Engineer: The target is a type II toxin-antitoxin system RelE/ParE family toxin from an unclassified Alteromonas.

Target sequence: MRLISAKTIKDWGRSQAEKYVLLLHETLLQIANNPDIGRNRPELFEKAKSFPAQKHIVYYWQSESGIEIARILHQRMDSFSAFE

Starting minibinder: MSVEEQIEEFQKKARKLKKKFGNNFVYAFLIEITEKEAERAVEIFKKAGLPSSIEKEGDDWVILFSDYENDFYYVVAKRDGKFYLSMILLAINQ

Predicted complex (target, then binder):
């Protein structure tokens, strides 16, 4: 996952998508094992945190049942919020 | 909540998010599960006929099941004696 643009994301084959899924799973495990490693982001909502992963920023929170994340896979991550 | 119910709740939420945000959106949910729940999850995804791949390293393993029609991906994993289910919406191929 070196350079991603809106066009590159649209051209992803299944193999690329599956590789990204496995990388995201590893990020989730890292967060699950160390939930305090992210930067607090209370301006988004209480308990929200962020963590850099593979040229993207993962926004996450810990719920009663697990760890949830959401983000937009666009080069201009600052222009989008999955929670608004 | 059973692992079946967890999968169904993920699918419901993921479909709502995909409808609202379209492509270029990721939603993921990881839970720690028991060994029995991991076996049950694998059985569910195999019975659904999802294409799969497996990677092993020592006693650890990862199985990826792909539902390309819905952009849903499921990872059942054993890591350091614990079991996990990751449920992922990755909406990028349109």
């Amino acid at each position: 996952m070196r350079l991603i643009s809106a066009k590159t994301i649209k051209d992803w084959g299944r193999s690329q998508a599956e590789k990204y899924v496995l990388l995201l799973h590893e990020t989730l495990l890292q967060i699950a094992n160390n939930p305090d490693i992210g930067r607090n982001r209370p301006e988004l909502f209480e308990k929200a945190k962020s963590f850099p992963a593979q040229k993207h920023i993962v926004y996450y929170w810990q719920s009663e049942s697990g760890i949830e994340i959401a983000r937009i896979l666009h080069q201009r991550m600052d222009s989008f919020s999955a929670f608004e | 909540m059973s692992v079946e119910e967890q999968i169904e709740e993920f699918q419901k939420k993921a479909r709502k998010l995909k409808k609202k945000f379209g492509n270029n959106f990721v939603y993921a949910f990881l839970i720690e599960i028991t060994e029995k729940e991991a076996e049950r999850a694998v059985e569910i995804f195999k019975k659904a006929g999802l294409p799969s791949s497996i990677e092993k390293e020592g006693d650890d393993w990862v199985i990826l099941f792909s539902d390309y029609e819905n952009d849903f991906y499921y990872v059942v994993a054993k890591r350091d004696g614990k079991f996990y289910l990751s449920m992922i919406l990755l909406a990028i191929n349109q």

Analyst: Every structure and effect on binding here is computed rather than measured.

Engineer: The first step is p.Phe25Val, in the binder's first strand. The ring rests against target Arg71 and Ala82.

Analyst: It is predicted to be tolerated. Valine only grazes Arg71, so the ring seems dispensable. The starting design remains the parent, our best so far.

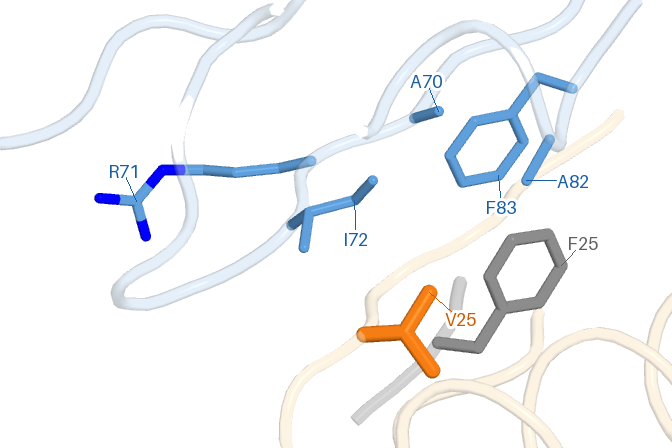
Binder p.Phe25Val near target Arg71 and Ala82, with the old side chain gray, the new one orange and target residues blue. Each close-up shows one of several predicted models, with close polar atoms joined by dashes; the text follows the consensus of the predictions, so the two can differ.

Engineer: What about p.Phe29His with p.Tyr84Leu? Phe29 lies along target Ser65 through Glu68, and Tyr84 meets target Leu29.

Analyst: The ranking hardly moves, so the parent stays. Histidine just brushes Glu68, while leucine preserves the Leu29 contact. Neither original ring appears essential.

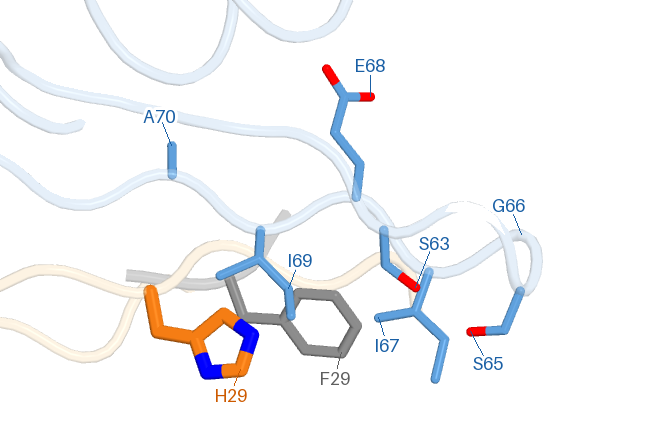
Binder p.Phe29His beside target Ser65 through Glu68.

Engineer: Next come p.Leu30His, p.Glu55Met and p.Ile92His. On the target, Leu30 touches Leu28 and Leu29 and pairs its backbone with Ile67. Glu55 skims Leu22, and Ile92 meets Ile9 and Trp12.

Analyst: The predicted effect is neutral, and none is kept. His30 retains leucine's contacts, Met55 remains peripheral, and His92 has no stable partner. Backbone pairing can survive a very different side chain.

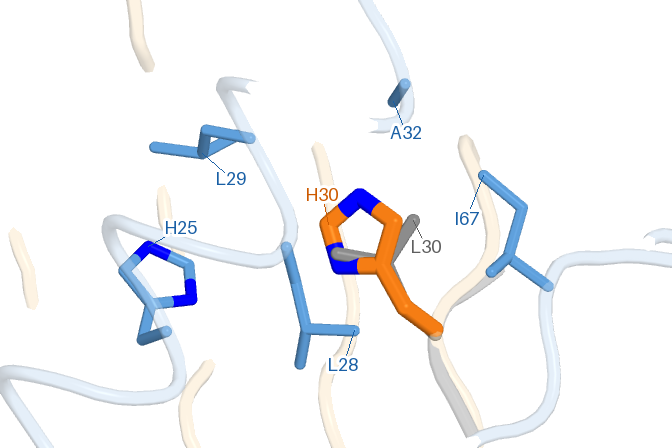
Binder p.Leu30His near target Leu28, Leu29 and Ile67.

Engineer: And p.Ala28Gly, p.Val62His and p.Ile92Leu? Ala28 makes a backbone hydrogen bond with target Ile69, Val62 hardly reaches target Leu22, and Ile92 sits as before.

Analyst: This ranks higher and becomes the parent. Gly28 keeps the bond, His62 settles against Leu22, and Leu92 moves to target Ala17. Binder Leu17 and Phe25 gain target Phe83, and binder Phe21 gains target Ser79. A closer overall fit may explain it, but no single mutation can take the credit.

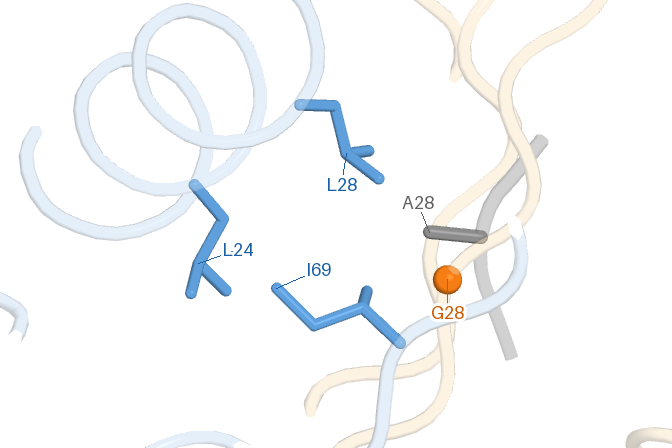
Binder p.Ala28Gly near target Leu24, Leu28 and Ile69.

Engineer: Take p.Phe21Pro, p.Tyr27Gly and p.Ile31Val. Helical Phe21 touches target Ser79, Tyr27 hydrogen-bonds to target Glu68 and leans on Phe83, and Ile31 meets target Ser65.

Analyst: They are predicted to be damaging and are dropped. All three positions lose steady contact, and other binder residues leave Phe83. Proline may disturb the helix, while glycine removes both tyrosine's ring and its hydroxyl.

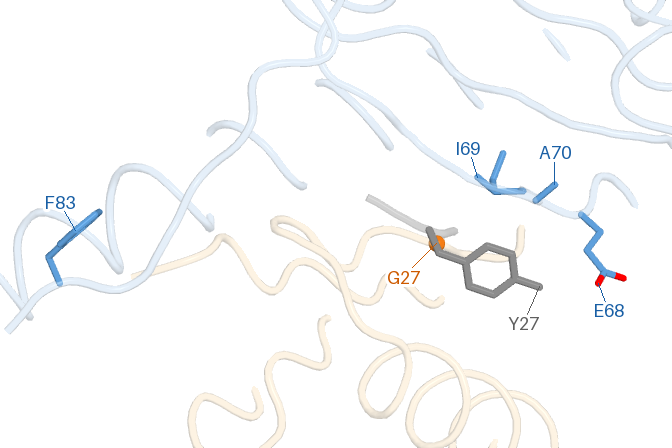
Binder p.Tyr27Gly near target Glu68 and Phe83.

Engineer: How do p.Phe21Asn and p.Phe29Val fare? Those rings contact target Ser79 and the Ser65 to Glu68 stretch, respectively.

Analyst: About level with the parent, which stays. Asn21 hydrogen-bonds to the backbone of target Ala82, and Val29 still reaches Ser65 and Glu68. Polar contact may make up for lost packing.

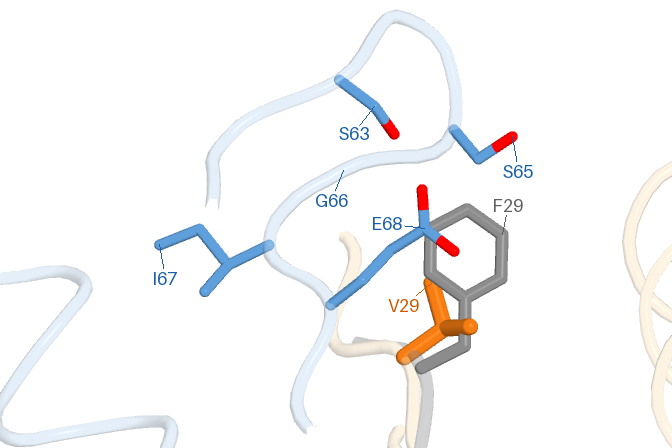
Binder p.Phe29Val beside target Ser65 and Glu68.

Engineer: What does p.Leu17Phe do alone? This helix residue rests on target Phe83.

Analyst: No real change is predicted, so leucine stays. The ring finds no lasting partner, and binder Phe25 and Tyr27 also leave Phe83. A new backbone bond between binder Asn24 and target Leu73 may compensate.

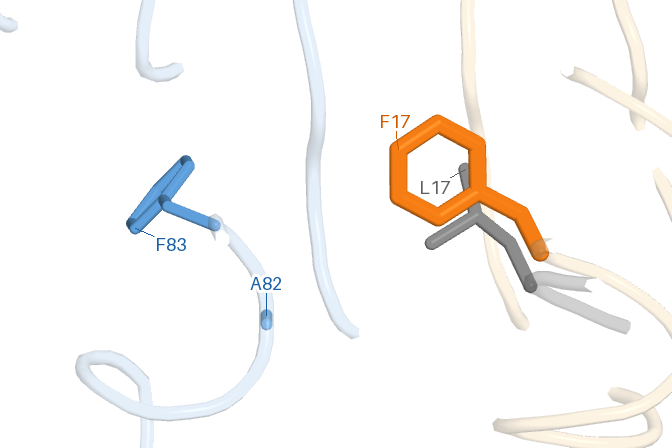
Binder p.Leu17Phe near target Ala82 and Phe83.

Engineer: Consider p.Tyr27Met, p.Ile31Leu and p.Ser66Arg. Tyr27 engages target Glu68 and Phe83, Ile31 touches target Ser65, and Ser66 hydrogen-bonds to target Glu18.

Analyst: The set is predicted to bind worse and is discarded. Arg66 forms a salt bridge with Glu18, but Met27 only skims target Ile72, Leu31 loses contact, and the binder shifts, breaking its Lys13 bridge to Glu68. Both sets removing Tyr27 rank lower, suggesting it matters, though neither isolates it.

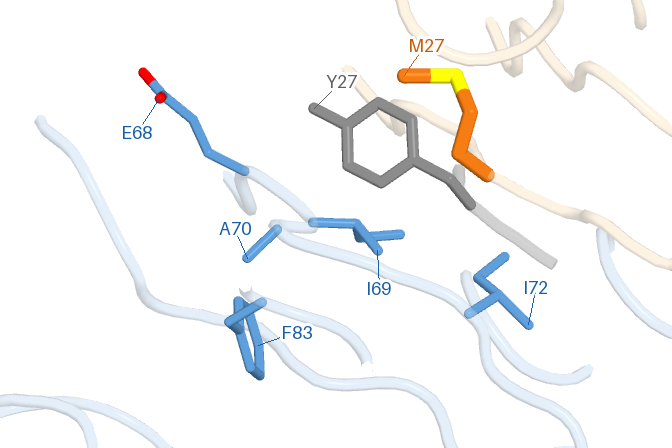
Binder p.Tyr27Met near target Glu68, Ile72 and Phe83.

Engineer: Now p.Phe21Tyr, p.Leu30Ile and p.Leu92Ile. The old residues touch target Ser79, Leu28 and Ala17, respectively, and Leu30 pairs with Ile67.

Analyst: They are predicted to be tolerated, without replacing the parent. Tyr21 bonds to Ser79's backbone and meets target Ile72. Ile30 adds packing with target Leu29 and Ile67, while Ile92 just reaches target Leu73. These conservative swaps seem to trade comparable contacts.

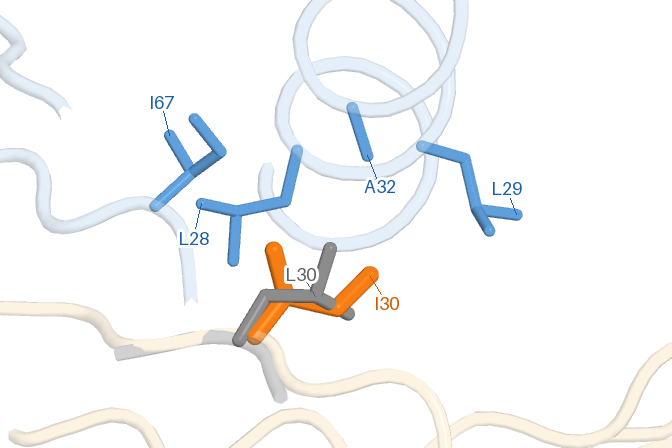
Binder p.Leu30Ile near target Leu28, Leu29 and Ile67.

Engineer: Suppose p.Leu17Phe comes with p.Phe25Ala. Both old residues touch target Phe83, and Phe25 also meets target Ile72.

Analyst: The predicted effect is negative, so the parent stands. Phe17 reaches target Ala70, Ala25 has no steady contact, and binder Phe29 loses target Ser65 and Gly66. Since p.Leu17Phe was neutral alone, suspicion falls on alanine, at least in this pairing. It may support the strand less well than phenylalanine or valine.

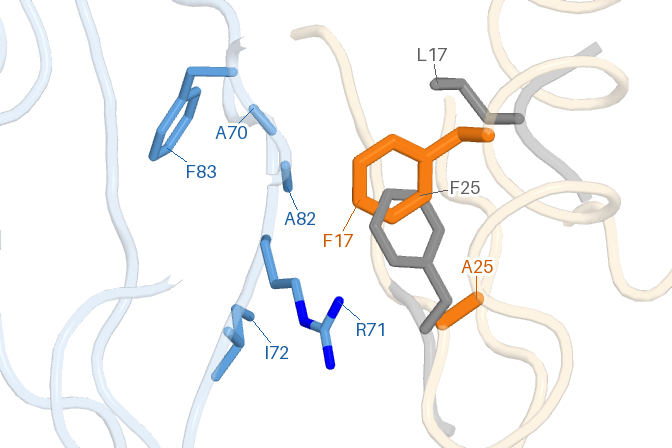
Binder p.Leu17Phe and p.Phe25Ala near target Ala70, Ile72 and Phe83.

Engineer: What about p.Phe29Lys, replacing the ring along target Ser65 through Glu68?

Analyst: That mutation is predicted to be advantageous and enters the parent. Lysine hydrogen-bonds to Ser65 and lies against Ser65 and Glu68. A flexible side chain may suit this polar edge, though the contacts don't establish which feature matters.

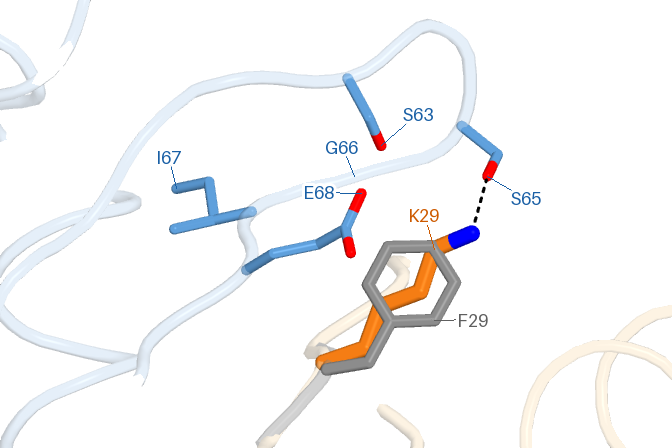
Binder p.Phe29Lys beside target Ser65 and Glu68.

Engineer: Then p.Ile31Val and p.Tyr73Val? Ile31 meets target Ser65, and Tyr73, in the fourth strand, covers target Glu18 and Val21.

Analyst: They rank alongside the parent and aren't kept. Val31 only brushes Ser65, and Val73 retains Val21. A small hydrophobic group seems sufficient against that part of the target helix.

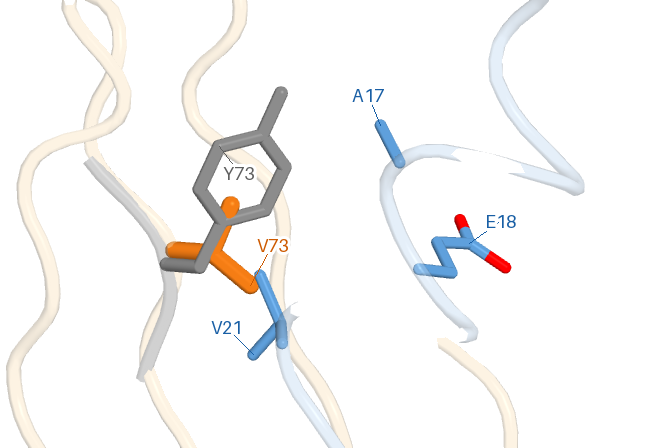
Binder p.Tyr73Val near target Glu18 and Val21.

Engineer: Next is p.Phe25Val with p.Tyr68Lys. Phe25 touches target Ile72 and Phe83. Tyr68, in a loop, lies against target Arg14 and Glu18, hydrogen-bonding to the latter.

Analyst: The pair is predicted to bind better, giving a new parent. Val25 grazes target Arg71 and Ile72, and Lys68 has no steady partner. Binder Ile88 gains target His25, and binder Leu92 gains target Leu73, but with other contacts lost, the improvement is hard to explain. Valine was neutral only on an earlier parent, so lysine's role isn't isolated.

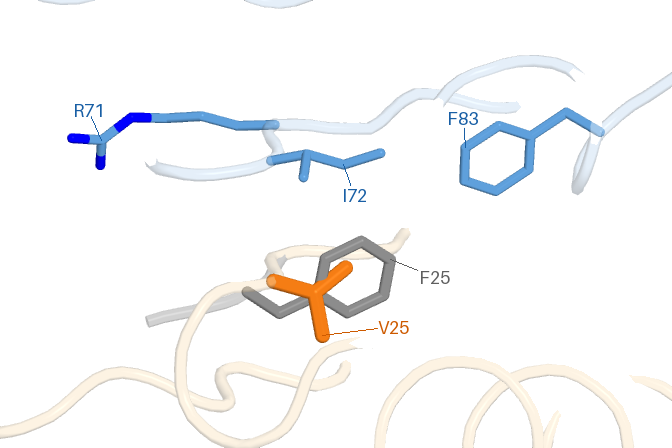
Binder p.Phe25Val near target Arg71, Ile72 and Phe83.

Engineer: How about p.Ile31Val, p.Tyr84Asp and p.Leu92Ala? Ile31 skims target Ser65 and Gly66, Tyr84 meets target Leu29, and Leu92 touches target Leu73.

Analyst: The prediction is essentially unchanged, as is the parent. Val31 contacts Ser65, Asp84 still reaches Leu29, and Ala92 nearly loses Leu73. Accepting both charge and truncation suggests these positions are peripheral.

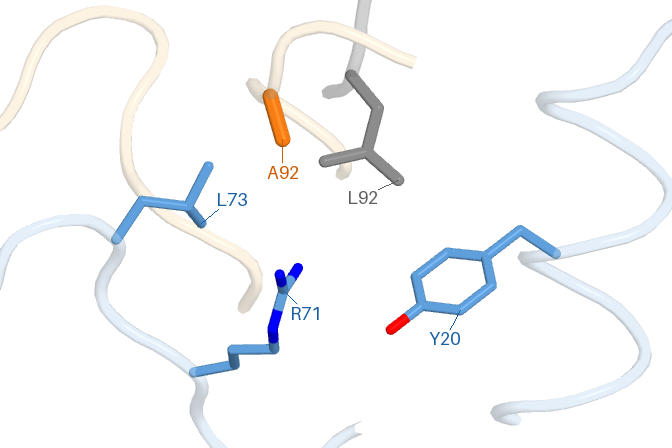
Binder p.Leu92Ala near target Tyr20, Arg71 and Leu73.

Engineer: Take p.Lys13Leu, p.Asn24Glu and p.Val26Glu. Lys13 forms a salt bridge with target Glu68. Asn24 and Val26 touch target Leu73 and Arg71, respectively, and pair with their backbones.

Analyst: This ranks far lower and is dropped. The binder shifts, Leu13 and Glu24 lose contact, and Glu26 hydrogen-bonds to target His56 instead. Losing both the bridge and this stretch of strand pairing probably explains it, though the mutations' shares are unknown.

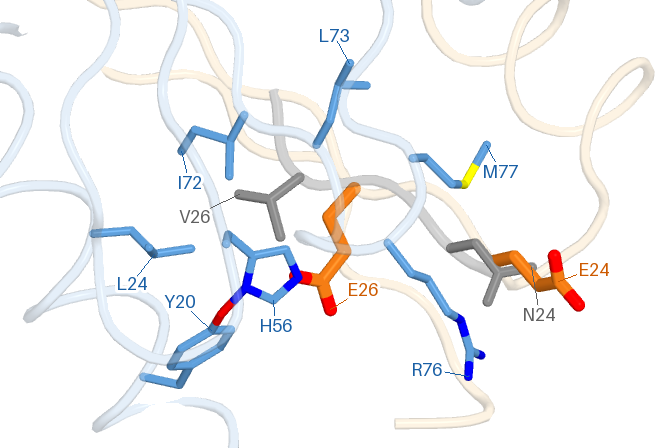
Binder p.Val26Glu and p.Asn24Glu near target His56, Ile72 and Leu73.

Engineer: And p.Lys29Leu? Lysine hydrogen-bonds to target Ser65 and touches Glu68.

Analyst: Leucine is predicted to be tolerated, though lysine stays. It rests against target Ser65 and Gly66, while binder Leu30 gains packing with target Ile67. So neither lysine's charge nor its hydrogen bond seems necessary.

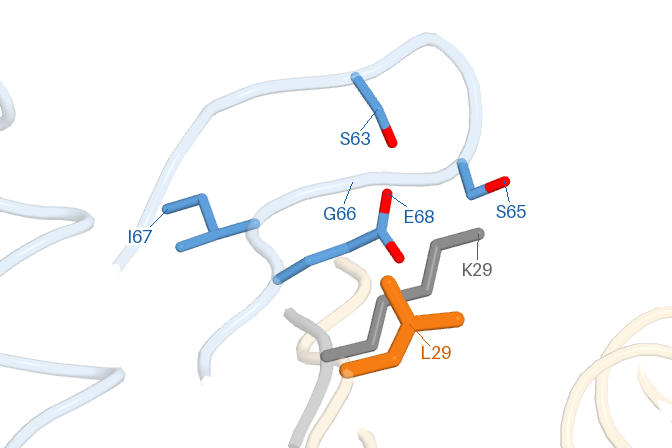
Binder p.Lys29Leu near target Ser65, Gly66 and Glu68.

Engineer: What of p.Lys29Ser with p.Ile88Asp? Lys29 engages target Ser65 and Glu68, while Ile88, in the fifth strand, nestles against target Val21, Leu24 and His25.

Analyst: They are expected to hurt badly, and neither is kept. Ser29 only grazes target Leu28, Asp88 hardly reaches Val21, and binder Tyr27 loses its packing with Glu68. Placing a charge against a hydrophobic patch is the likeliest cause, although serine may contribute.

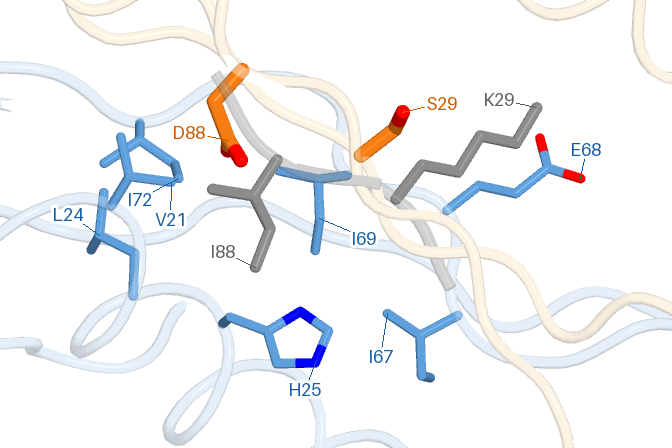
Binder p.Lys29Ser and p.Ile88Asp near target Val21, Leu24, His25 and Glu68.

Engineer: Consider p.Leu17Ile, p.Leu30Ile and p.Tyr73Asn. On the target, Leu17 touches Phe83, Leu30 meets Leu28 and Leu29 and pairs with Ile67, and Tyr73 contacts Val21.

Analyst: The predicted effect is negligible, leaving the parent in place. Those contacts persist and Ile30 adds packing with Ile67, but binder Ile88 loses target Val21 and His25. Gains and losses may cancel.

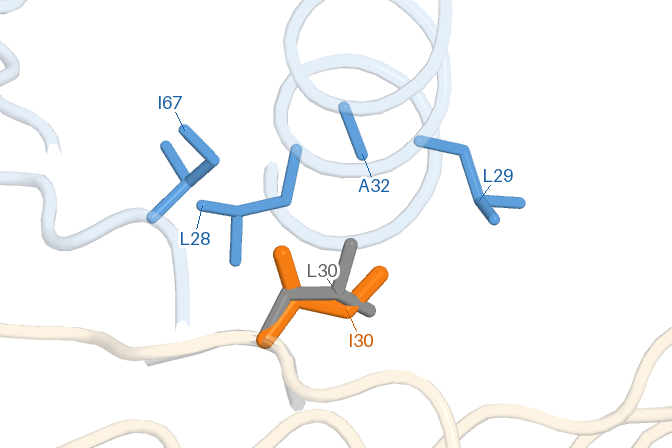
Binder p.Leu30Ile near target Leu28, Leu29 and Ile67.

Engineer: And p.Lys20Arg, p.Phe21Tyr and p.Asn24Thr? Lys20 touches target Ala82, Phe21 meets target Ile72, Ser79 and Ala82, and Asn24 pairs with target Leu73.

Analyst: They rank about even with the parent, which stays. Arg20 hydrogen-bonds to target Ser81, Tyr21 bonds to Ser79's backbone, and Thr24 preserves the pairing. Exposed hydrogen bonds may add little because water competes for them, and some packing is lost elsewhere.

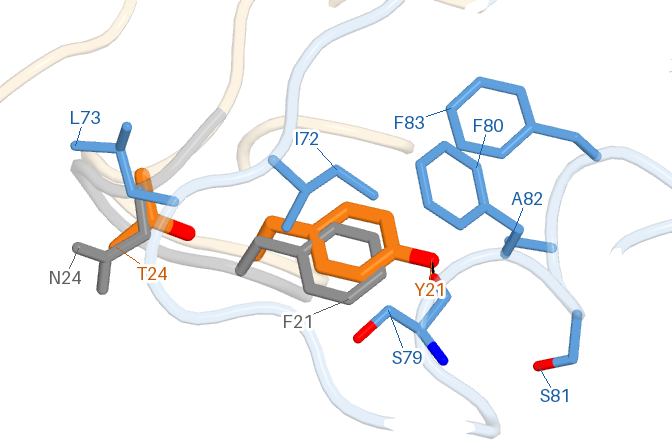
Binder p.Phe21Tyr and p.Asn24Thr near target Leu73, Ser79 and Phe83.

Engineer: Which design is best overall?

Analyst: The one carrying p.Phe25Val, p.Ala28Gly, p.Phe29Lys, p.Val62His, p.Tyr68Lys and p.Ile92Leu. It ranks far higher than the start, with a confidently predicted interface.

Final sequence: MSVEEQIEEFQKKARKLKKKFGNNVVYGKLIEITEKEAERAVEIFKKAGLPSSIEKEGDDWHILFSDKENDFYYVVAKRDGKFYLSMILLALNQ

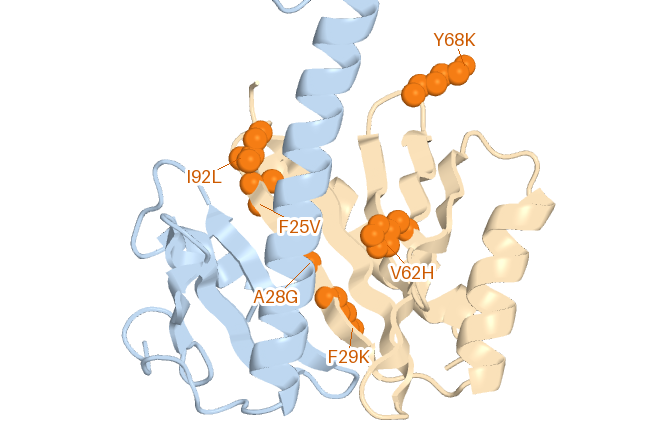
The final complex, with the target pale blue, the binder pale orange and side chains differing from the start as orange spheres.

Engineer: What does this target want from a binder?

Analyst: The predictions favor backbone pairing, with binder positions 24, 26, 28 and 30 bonded to target Leu73, Arg71, Ile69 and Ile67. Alongside it, they favor binder Lys13 and Tyr27 at target Glu68, and lysine or leucine at binder position 29.

Against the target helix spanning Ala17 to Leu29, they favor hydrophobic side chains, notably binder Ile88, flanked by Leu30 and Leu90. Binder Val75 and Ser86 meet target His25, and binder Arg79 bridges to target Glu26, although those three and Leu90 are never varied. Binder positions 73, 84 and 92 are permissive, and valine suffices at 25.

The changes to avoid, all inferred from combined mutations, are aspartate at binder position 88, glutamates at 24 and 26 together with loss of Lys13, removal of Tyr27, proline at 21 and alanine at 25.